# Side-chain replacements in a nanobody directed at Pyricularia endoribonuclease L-PSP

The target is endoribonuclease L-PSP from Pyricularia: MSSPKFFTYSGFGQKLSDDANYSQSVRLGNEIKTSGQGGWDTQTGKISEKYEEELDQAFDNLDVALKDAGGKGLEQVYKVNMYLTIEMTEEVFGQTAAVLKKRFPNHRPLLTVVGVTTLAFPEMHVEIEVSAYDPK

The starting nanobody, numbered sequentially along its chain, is: EVKLVESGGGLVQPGGSLRLSCAASGSDSNFLLMGWYRQTPGKQRDLVADIYSDGLPFYGDSVKGRFTISRDNTKNTVYLQMNSLKPEDTAVYYCYGRNSDADKYWGQGTQVTVSS

Computed backbone of the complex, before any changes:
């Protein structure tokens, strides 16, 4: 088994790595896995107060994290784990489903969505980690 | 063998401008991330700016708004336009590249001196 190779994207990703001693993604052979991504802007760290914008940014950040590890981005994702601090109302379910359809137009990855009491920052309402398959 | 060669350093008055260039060559010089660090004697290297191959940039707080990073992937070259230079920008500027295997490469450095 190849040794894991760890990556941290620039900006807020590097700040998190420096402050909390972790990496944003890892390549393990043909697999790329990410740490949980919030909806932070990668330049400023700011998180939108609107759930749909926060969710959309979290997927952008996942795409960045996968590509930072040499992958092709979200098209290679086979598993999505989502953690929410907000109630799954009909509106939240609809917004979530719409973003998943937009971001995975050509395949349907595995999905788990669960509610949690808190996330790392009080501004966060969603955090997402993914696993991707990137054969060489 | 990978080589990173910086150019464009020199002496400039406060408020002036310089443009740094860094050309990458060699068989593994297709970097996902390229950029610039700077170092003053006795201190650690500080990130000035970096840029992904798709053009996404990041700037250190002390240079935001004054410096602009860009890259030309067809020439394997990264550029740093430095405007409104201050004496505290005086340092050796090192070109930096990182590939998709997390391997890191450094140039030899170019001196920038901002002095009246």
């Amino acid at each position: 088994m190849s040794s894991p190779k760890f990556f941290t994207y620039s900006g807020f990703g590097q700040k998190l790595s420096d402050d909390a001693n972790y990496s944003q993604s890892v390549r393990l052979g043909n697999e790329i896995k990410t740490s949980g991504q919030g909806g932070w802007d990668t330049q400023t760290g700011k998180i939108s107060e609107k759930y749909e914008e926060e969710l959309d940014q979290a997927f952008d950040n996942l795409d960045v994290a996968l590509k930072d590890a040499g992958g092709k981005g979200l098209e290679q994702v086979y598993k999505v784990n989502m953690y929410l601090t907000i109630e799954m109302t009909e509106e939240v379910f609809g917004q979530t489903a719409a973003v998943l359809k937009k971001r995975f137009p050509n395949h349907r990855p595995l999905l788990t969505v669960v509610g949690v009491t808190t996330l790392a920052f009080p501004e966060m309402h969603v955090e997402i980690e993914v696993s991707a398959y990137d054969p060489k | 063998e990978v080589k990173l060669v910086e150019s464009g350093g020199g002496l400039v008055q406060p408020g002036g401008s310089l443009r740094l260039s860094c050309a990458a060559s060699g068989s593994d010089s297709n970097f996902l991330l390229m950029g610039w660090y700077r170092q003053t004697p006795g201190k650690q290297r500080d990130l000035v700016a970096d840029i992904y191959s798709d053009g996404l940039p990041f700037y250190g707080d002390s240079v935001k708004g004054r410096f602009t990073i860009s890259r030309d992937n067809t020439k394997n070259t990264v550029y740093l336009q430095m405007n409104s230079l201050k004496p505290e920008d005086t340092a050796v500027y090192y070109c930096y590249g990182r590939n998709s295997d997390a391997d890191k490469y450094w140039g030899q450095g170019t001196q920038v001196t901002v002095s009246s």

All structures and binding effects described here are computed rather than measured, and may be mistaken.

## 1. S53->R + P57->N + D101->K

In the starting binder, the first baseline, CDR2 residue S53 has no stable contact, while the backbone of P57 hydrogen-bonds to target Q43. D101, in CDR3, forms salt bridges with target K5 and K136. The predicted verdict on these replacements is unfavorable, and the baseline stands. The variant cannot be placed reliably on the target. A lysine facing two target lysines may be repelled, although the three changes cannot be separated.

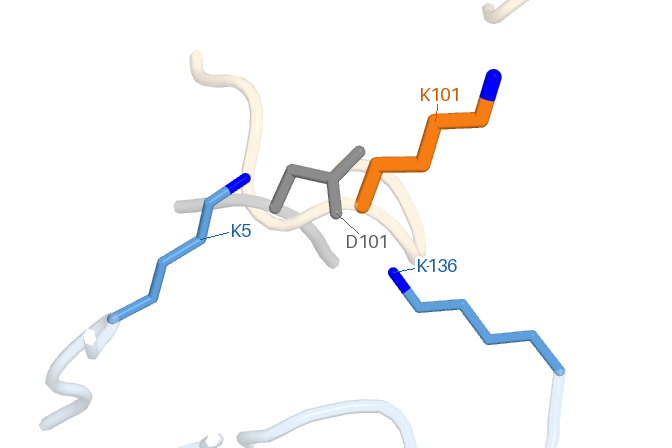
Binder D101->K beside target K5 and K136, with the old side chain gray, the new one orange and target residues blue. Throughout, dashed lines are the polar contacts of just the one model drawn; the text goes by what most predictions agree on, which may be fewer bonds.

## 2. D50->Y + D101->T

Binder D50, in CDR2, hydrogen-bonds to target S10, and D101 pairs with target K5 and K136. Of the two designs, the baseline is predicted to be much the better binder, and it is retained. The variant has no dependable binding geometry. Tyrosine may be too bulky beside S10, and threonine cannot form salt bridges, so either replacement could be responsible.

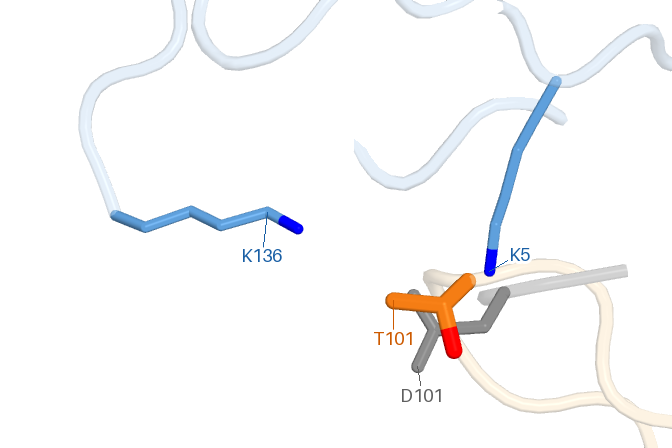
Binder D101->T with target K5 and K136.

## 3. L32->R + P57->S

Binder L32, in CDR1, only grazes target K67, D68 and G70, while P57 makes its backbone hydrogen bond to target Q43. The variant is predicted to roughly match the baseline and is not adopted.

R32 rests against target G70 and hydrogen-bonds to its backbone, and binder L56 gains contact with target V64. However, S57 only skims Q43, and binder R98 loses its contact with target F7 and its bond to the target D68 backbone. The gains and losses appear to cancel.

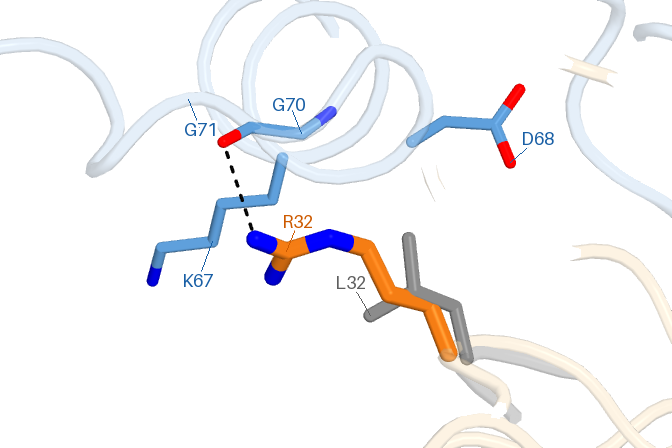
Binder L32->R with target K67, D68, G70 and G71.

## 4. F58->S

Binder F58, in CDR2, lies against the target loop residues S10, G11 and Q43. Serine here greatly weakens predicted affinity, so the phenylalanine stays. No reliable complex emerges. Glycine has no side chain, which leaves its backbone open to a flat ring, and serine is probably too small to cover this surface.

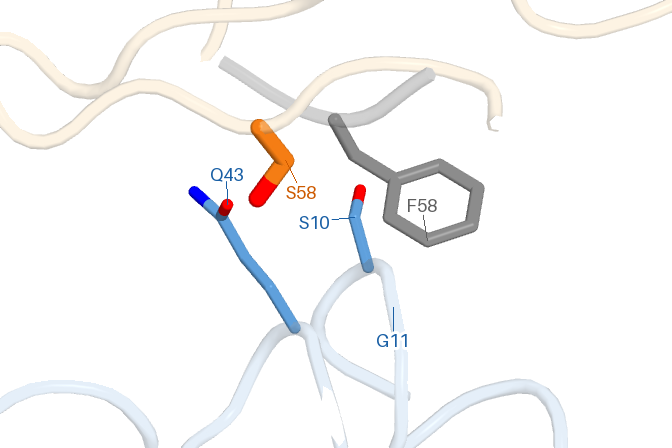
Binder F58->S with target S10, G11 and Q43.

## 5. F58->Y

This replacement adds a hydroxyl to the binder ring that covers target S10, G11 and Q43. The modelled result is essentially no change from the baseline, which remains in place. Tyrosine touches the same three residues and gains no hydrogen bond, suggesting that the ring does the work and the hydroxyl is merely tolerated.

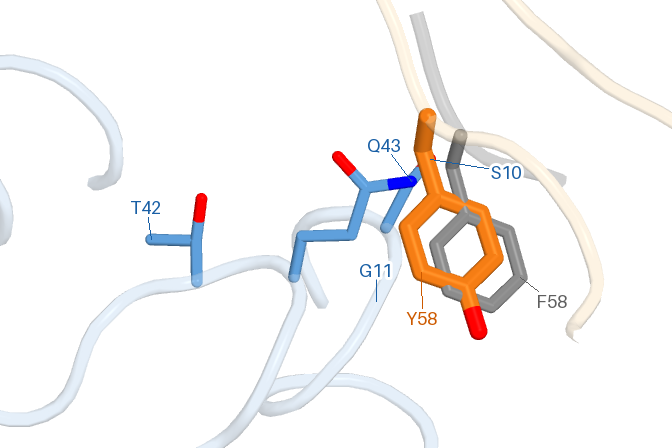
Binder F58->Y with target S10, G11, T42 and Q43.

## 6. L33->G + Y59->R

Binder L33, in CDR1, lightly touches target S10, and Y59, in CDR2, is similarly marginal to target Q43. Together, the replacements severely weaken the predicted interaction and are discarded. The variant's placement is uncertain, and such faint original contacts do not explain the loss. Glycine may loosen the support for neighboring binding residues, but the arginine could also contribute.

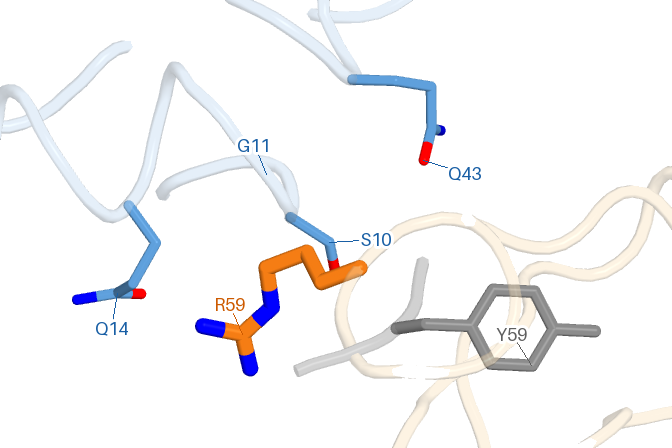
Binder Y59->R, with the variant laid onto the baseline pose, near target S10, G11, Q14 and Q43.

## 7. F58->D + Y59->Q + D101->N

Binder F58 covers target S10, G11 and Q43, Y59 brushes Q43, and D101 pairs with target K5 and K136. The computed verdict is strongly unfavorable, leaving the baseline unchanged. No trustworthy arrangement of the two proteins is found. Losing the ring may suffice, as it does with F58->S, and neutral asparagine also gives up the attraction to the lysines.

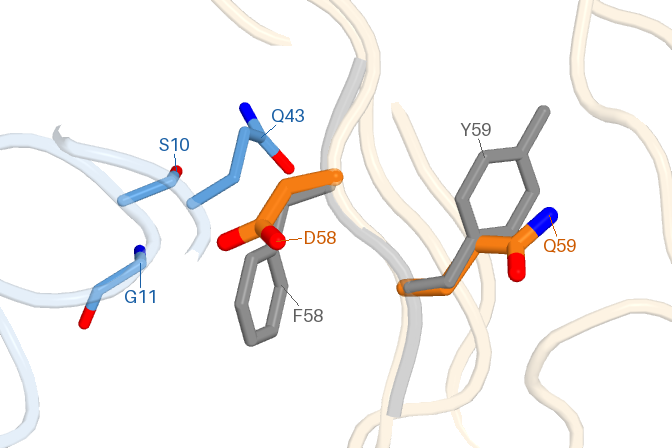
Binder F58->D + Y59->Q, with the variant laid onto the baseline pose, near target S10, G11 and Q43.

## 8. L32->D + F58->Y

Binder L32 sits at the fringe of target K67, D68 and G70, and F58 rests on target S10, G11 and Q43. Of the two designs, the variant is the better predicted binder and becomes the baseline.

The binder shifts on the target. D32 has no lasting contact, and Y58 covers G11 and Q43. The binder framework now reaches a target helix, with Y37 hydrogen-bonding to Q14 and D18, and L47 lying against Q14. In exchange, binder Y52 no longer presses on target D68, and the bonds from binder P57 to Q43 and from binder R98 to the D68 backbone disappear.

Since F58->Y alone is neutral, the aspartate may encourage the shift, perhaps by avoiding the acidic D68. It is not tested alone, however, so the gain belongs to the pair.

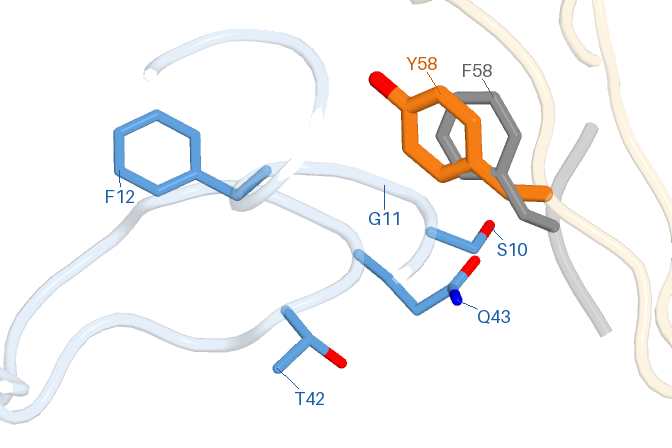
Binder F58->Y with target S10, G11, F12, T42 and Q43.

## 9. N30->D + Y58->F + D101->K

Binder N30, in CDR1, has no stable contact, Y58 covers target G11 and Q43, and D101 now forms a salt bridge with target K5 alone. The variant is predicted to fall far short of the baseline and is dropped. D30 remains unengaged and F58 keeps the ring's contacts, but K101 only grazes target K5 and F7. Charge reversal is the likeliest cause, though it is not isolated.

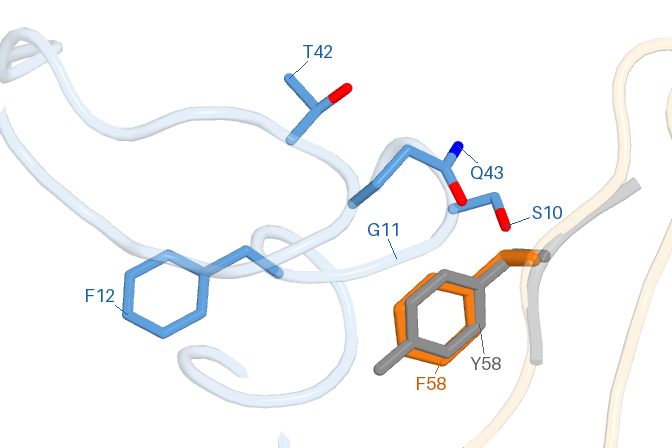
Binder Y58->F with target S10, G11, F12, T42 and Q43.

## 10. Y96->F

Binder Y96, at the base of CDR3, makes only glancing contact with target Q14. Removing its hydroxyl improves predicted affinity, and the replacement is carried forward.

F96 settles against Q14. Binder D50 moves into contact with target S10 and gains hydrogen bonds to Q14 and the target G11 backbone, while binder Y37 and L47 lose their interactions with Q14. The smaller ring may let this glutamine fit closely between a nonpolar face and a carboxylate partner.

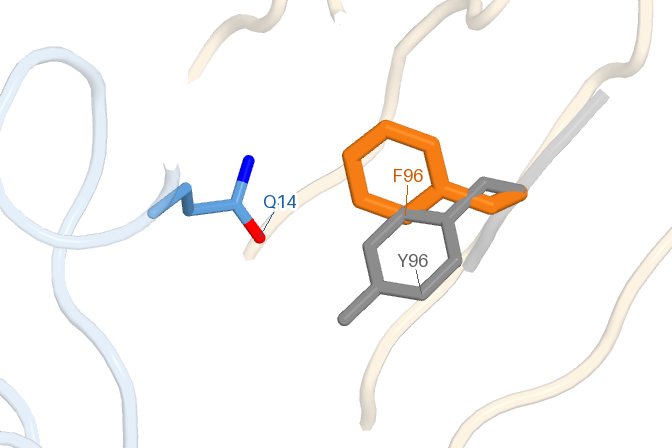
Binder Y96->F with target Q14.

## 11. D101->G

Binder D101 lies against target K5 and forms a salt bridge with it. With glycine here, the modelled result is a large regression from the baseline, so aspartate is kept.

G101 scarcely reaches target K5 and F6. Binder A102 gains contact with F6, but binder F96 loses target Q14 and binder R98 loses target F7. This single replacement suggests that the aspartate both attracts K5 and holds CDR3 in position, although glycine's flexibility may add to the damage.

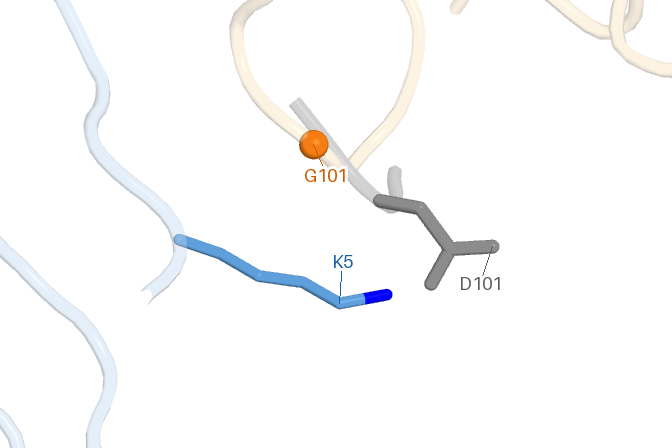
Binder D101->G with target K5.

## 12. P57->L + F96->K

Binder P57 now only skims target Q43, whereas F96 rests against target Q14. These replacements sharply weaken the predicted interaction, and neither is kept.

L57 recovers the backbone hydrogen bond to Q43, but K96 finds no steady partner. Binder L33 also loses target S10, and binder Y37 loses target D18. Exchanging the ring for a flexible, charged chain plausibly unseats the helix, though the leucine cannot be ruled out.

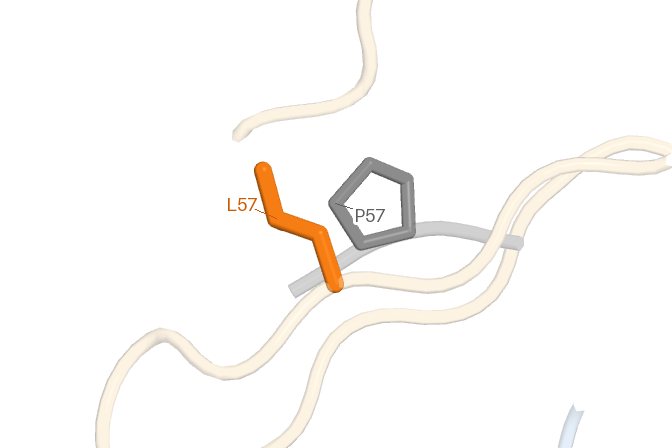
Binder P57->L, with no target residue near enough to be drawn.

## 13. P57->Q + Y58->A

Binder P57 is marginal to target Q43, and Y58 covers both target G11 and Q43. The predicted verdict on this pair is heavily unfavorable, and the baseline holds. The variant finds no convincing position on the target. The glutamine's effect is unresolved, but the result agrees with the other variants that lack a ring at position 58.

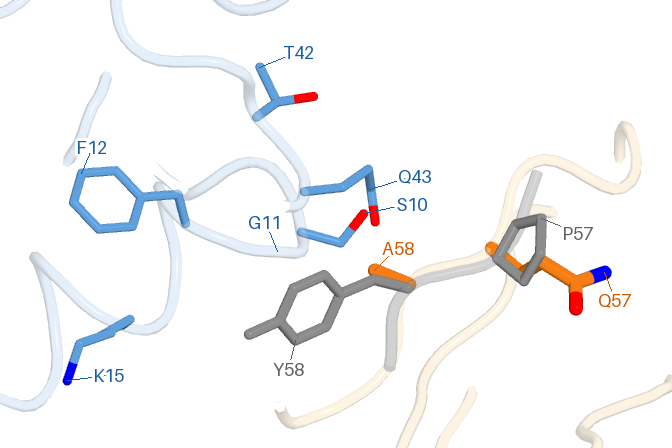
Binder P57->Q + Y58->A with target S10, G11, F12, K15, T42 and Q43.

## 14. Y59->I

In the current baseline, binder Y59 has no persistent contact with the target. Of the two designs, the isoleucine variant is expected to bind better, and it becomes the baseline. I59 just brushes target Q43, which does not explain the gain. A β-branched side chain might steady the strand that carries Y58.

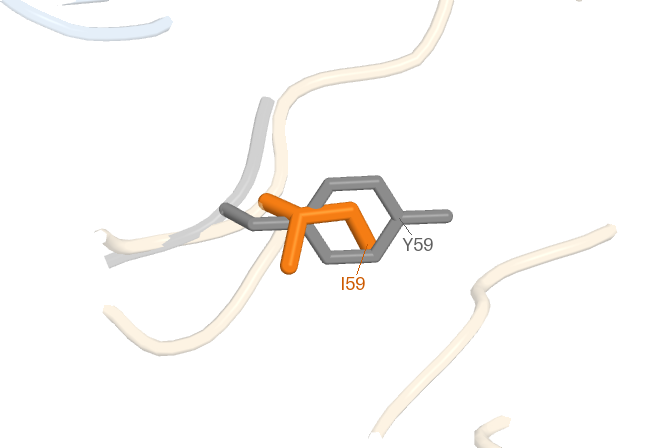
Binder Y59->I, with no target residue within drawing range.

## 15. Y52->S

Binder Y52, in CDR2, lies against target S10 and hydrogen-bonds to both its backbone and target D68. The binder with serine is predicted to underperform the baseline by a wide margin, so tyrosine stays. No credible complex is obtained. Serine retains a hydroxyl, but probably lacks the reach and surface needed to link these two parts of the target.

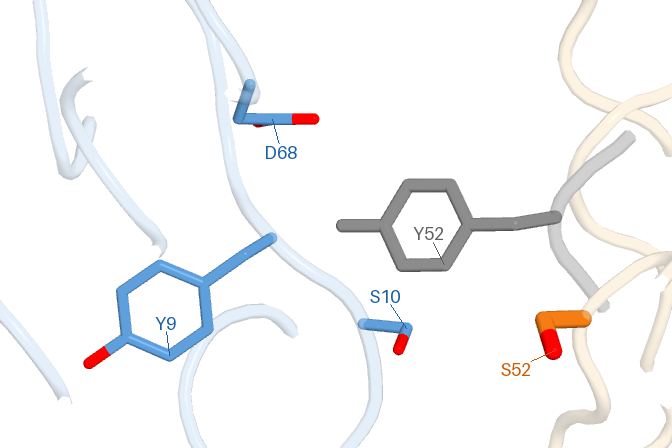
Binder Y52->S with target Y9, S10 and D68.

## 16. P57->F

Binder P57 makes only faint contact with target Q43. Phenylalanine leaves predicted affinity about as it is and is not adopted. F57 forms a backbone hydrogen bond to Q43, but its ring gains no contact. That bond also comes and goes with proline present, and it appears to be worth little.

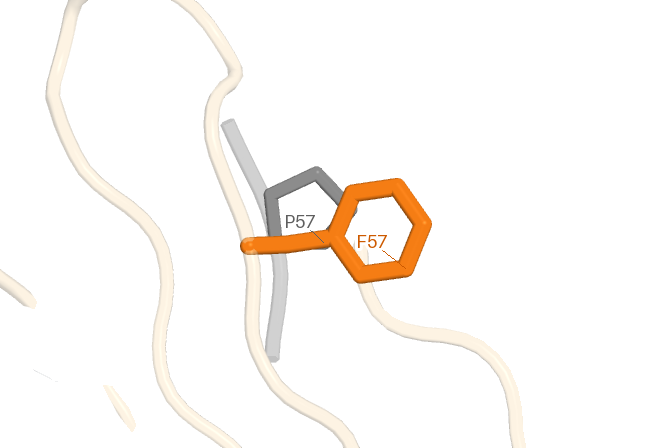
Binder P57->F, with no target residue close enough to appear.

## 17. S53->R + L56->R + K104->R

Binder S53 and L56, in CDR2, have no stable contacts, and K104, in CDR3, grazes target T8 and Q14. The modelled result is an improvement on the baseline, and all three replacements are kept.

R53 and R56 remain unengaged, while R104 hydrogen-bonds to both T8 and Q14. Its broad guanidinium group can plausibly span two partners more readily than lysine's single amine. This is the most visible explanation, but no variant isolates it.

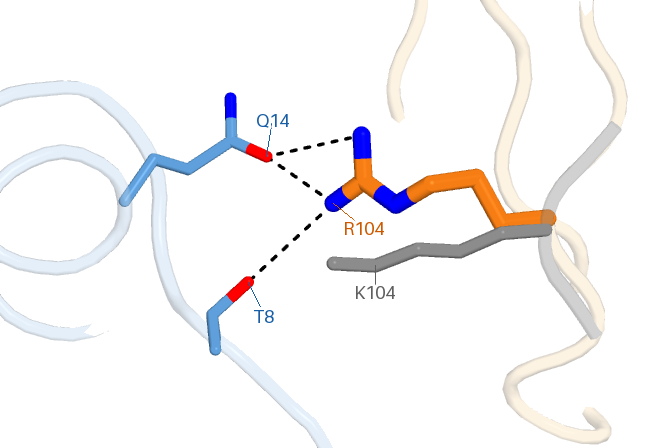
Binder K104->R with target T8 and Q14.

## The final design and what the target favors

The best design carries L32->D + S53->R + L56->R + F58->Y + Y59->I + Y96->F + K104->R. It has a confidently modelled interface and is predicted to bind far better than the starting nanobody.

Its sequence is: EVKLVESGGGLVQPGGSLRLSCAASGSDSNFDLMGWYRQTPGKQRDLVADIYRDGRPYIGDSVKGRFTISRDNTKNTVYLQMNSLKPEDTAVYYCFGRNSDADRYWGQGTQVTVSS

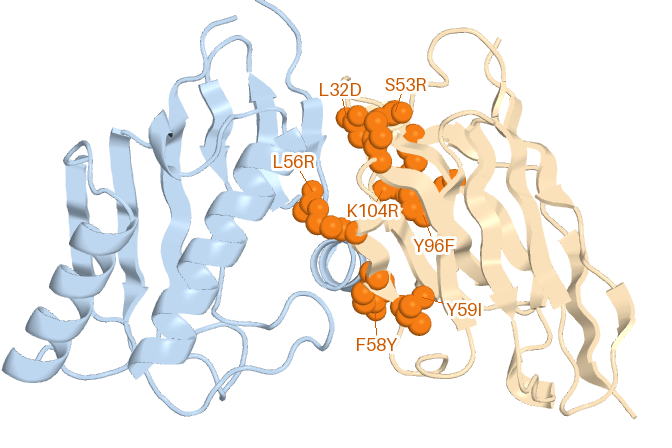
The final complex, with the target pale blue, the binder pale orange and side chains that differ from the start as orange spheres.

The predictions favor aromatic rings over the target's S10–G11 loop. Binder position 58 accepts phenylalanine or tyrosine against G11 and Q43, while position 52 favors a tyrosine linking S10 to D68.

Target Q14 is best served by phenylalanine at binder position 96, with hydrogen bonds from binder D50 and R104, which also reach target S10 and T8, respectively. Binder framework residues Y37 and Q44 add hydrogen bonds to target D18. In CDR3, R98 lies against target F7 and forms a salt bridge with D68. Aspartate is favored at binder position 101, beside target K5, although the final model shows close contact there without the earlier salt bridge.

The predictions argue against small side chains at binder positions 52 and 58 and against removing the aspartate at 101. Tyrosine at 50, glycine at 33, arginine at 59 and lysine at 96 are also suspect, though each appears only in combination. Isoleucine is favored at 59 for reasons the contacts leave unclear, and restoring the backbone bond at 57 offers little predicted benefit.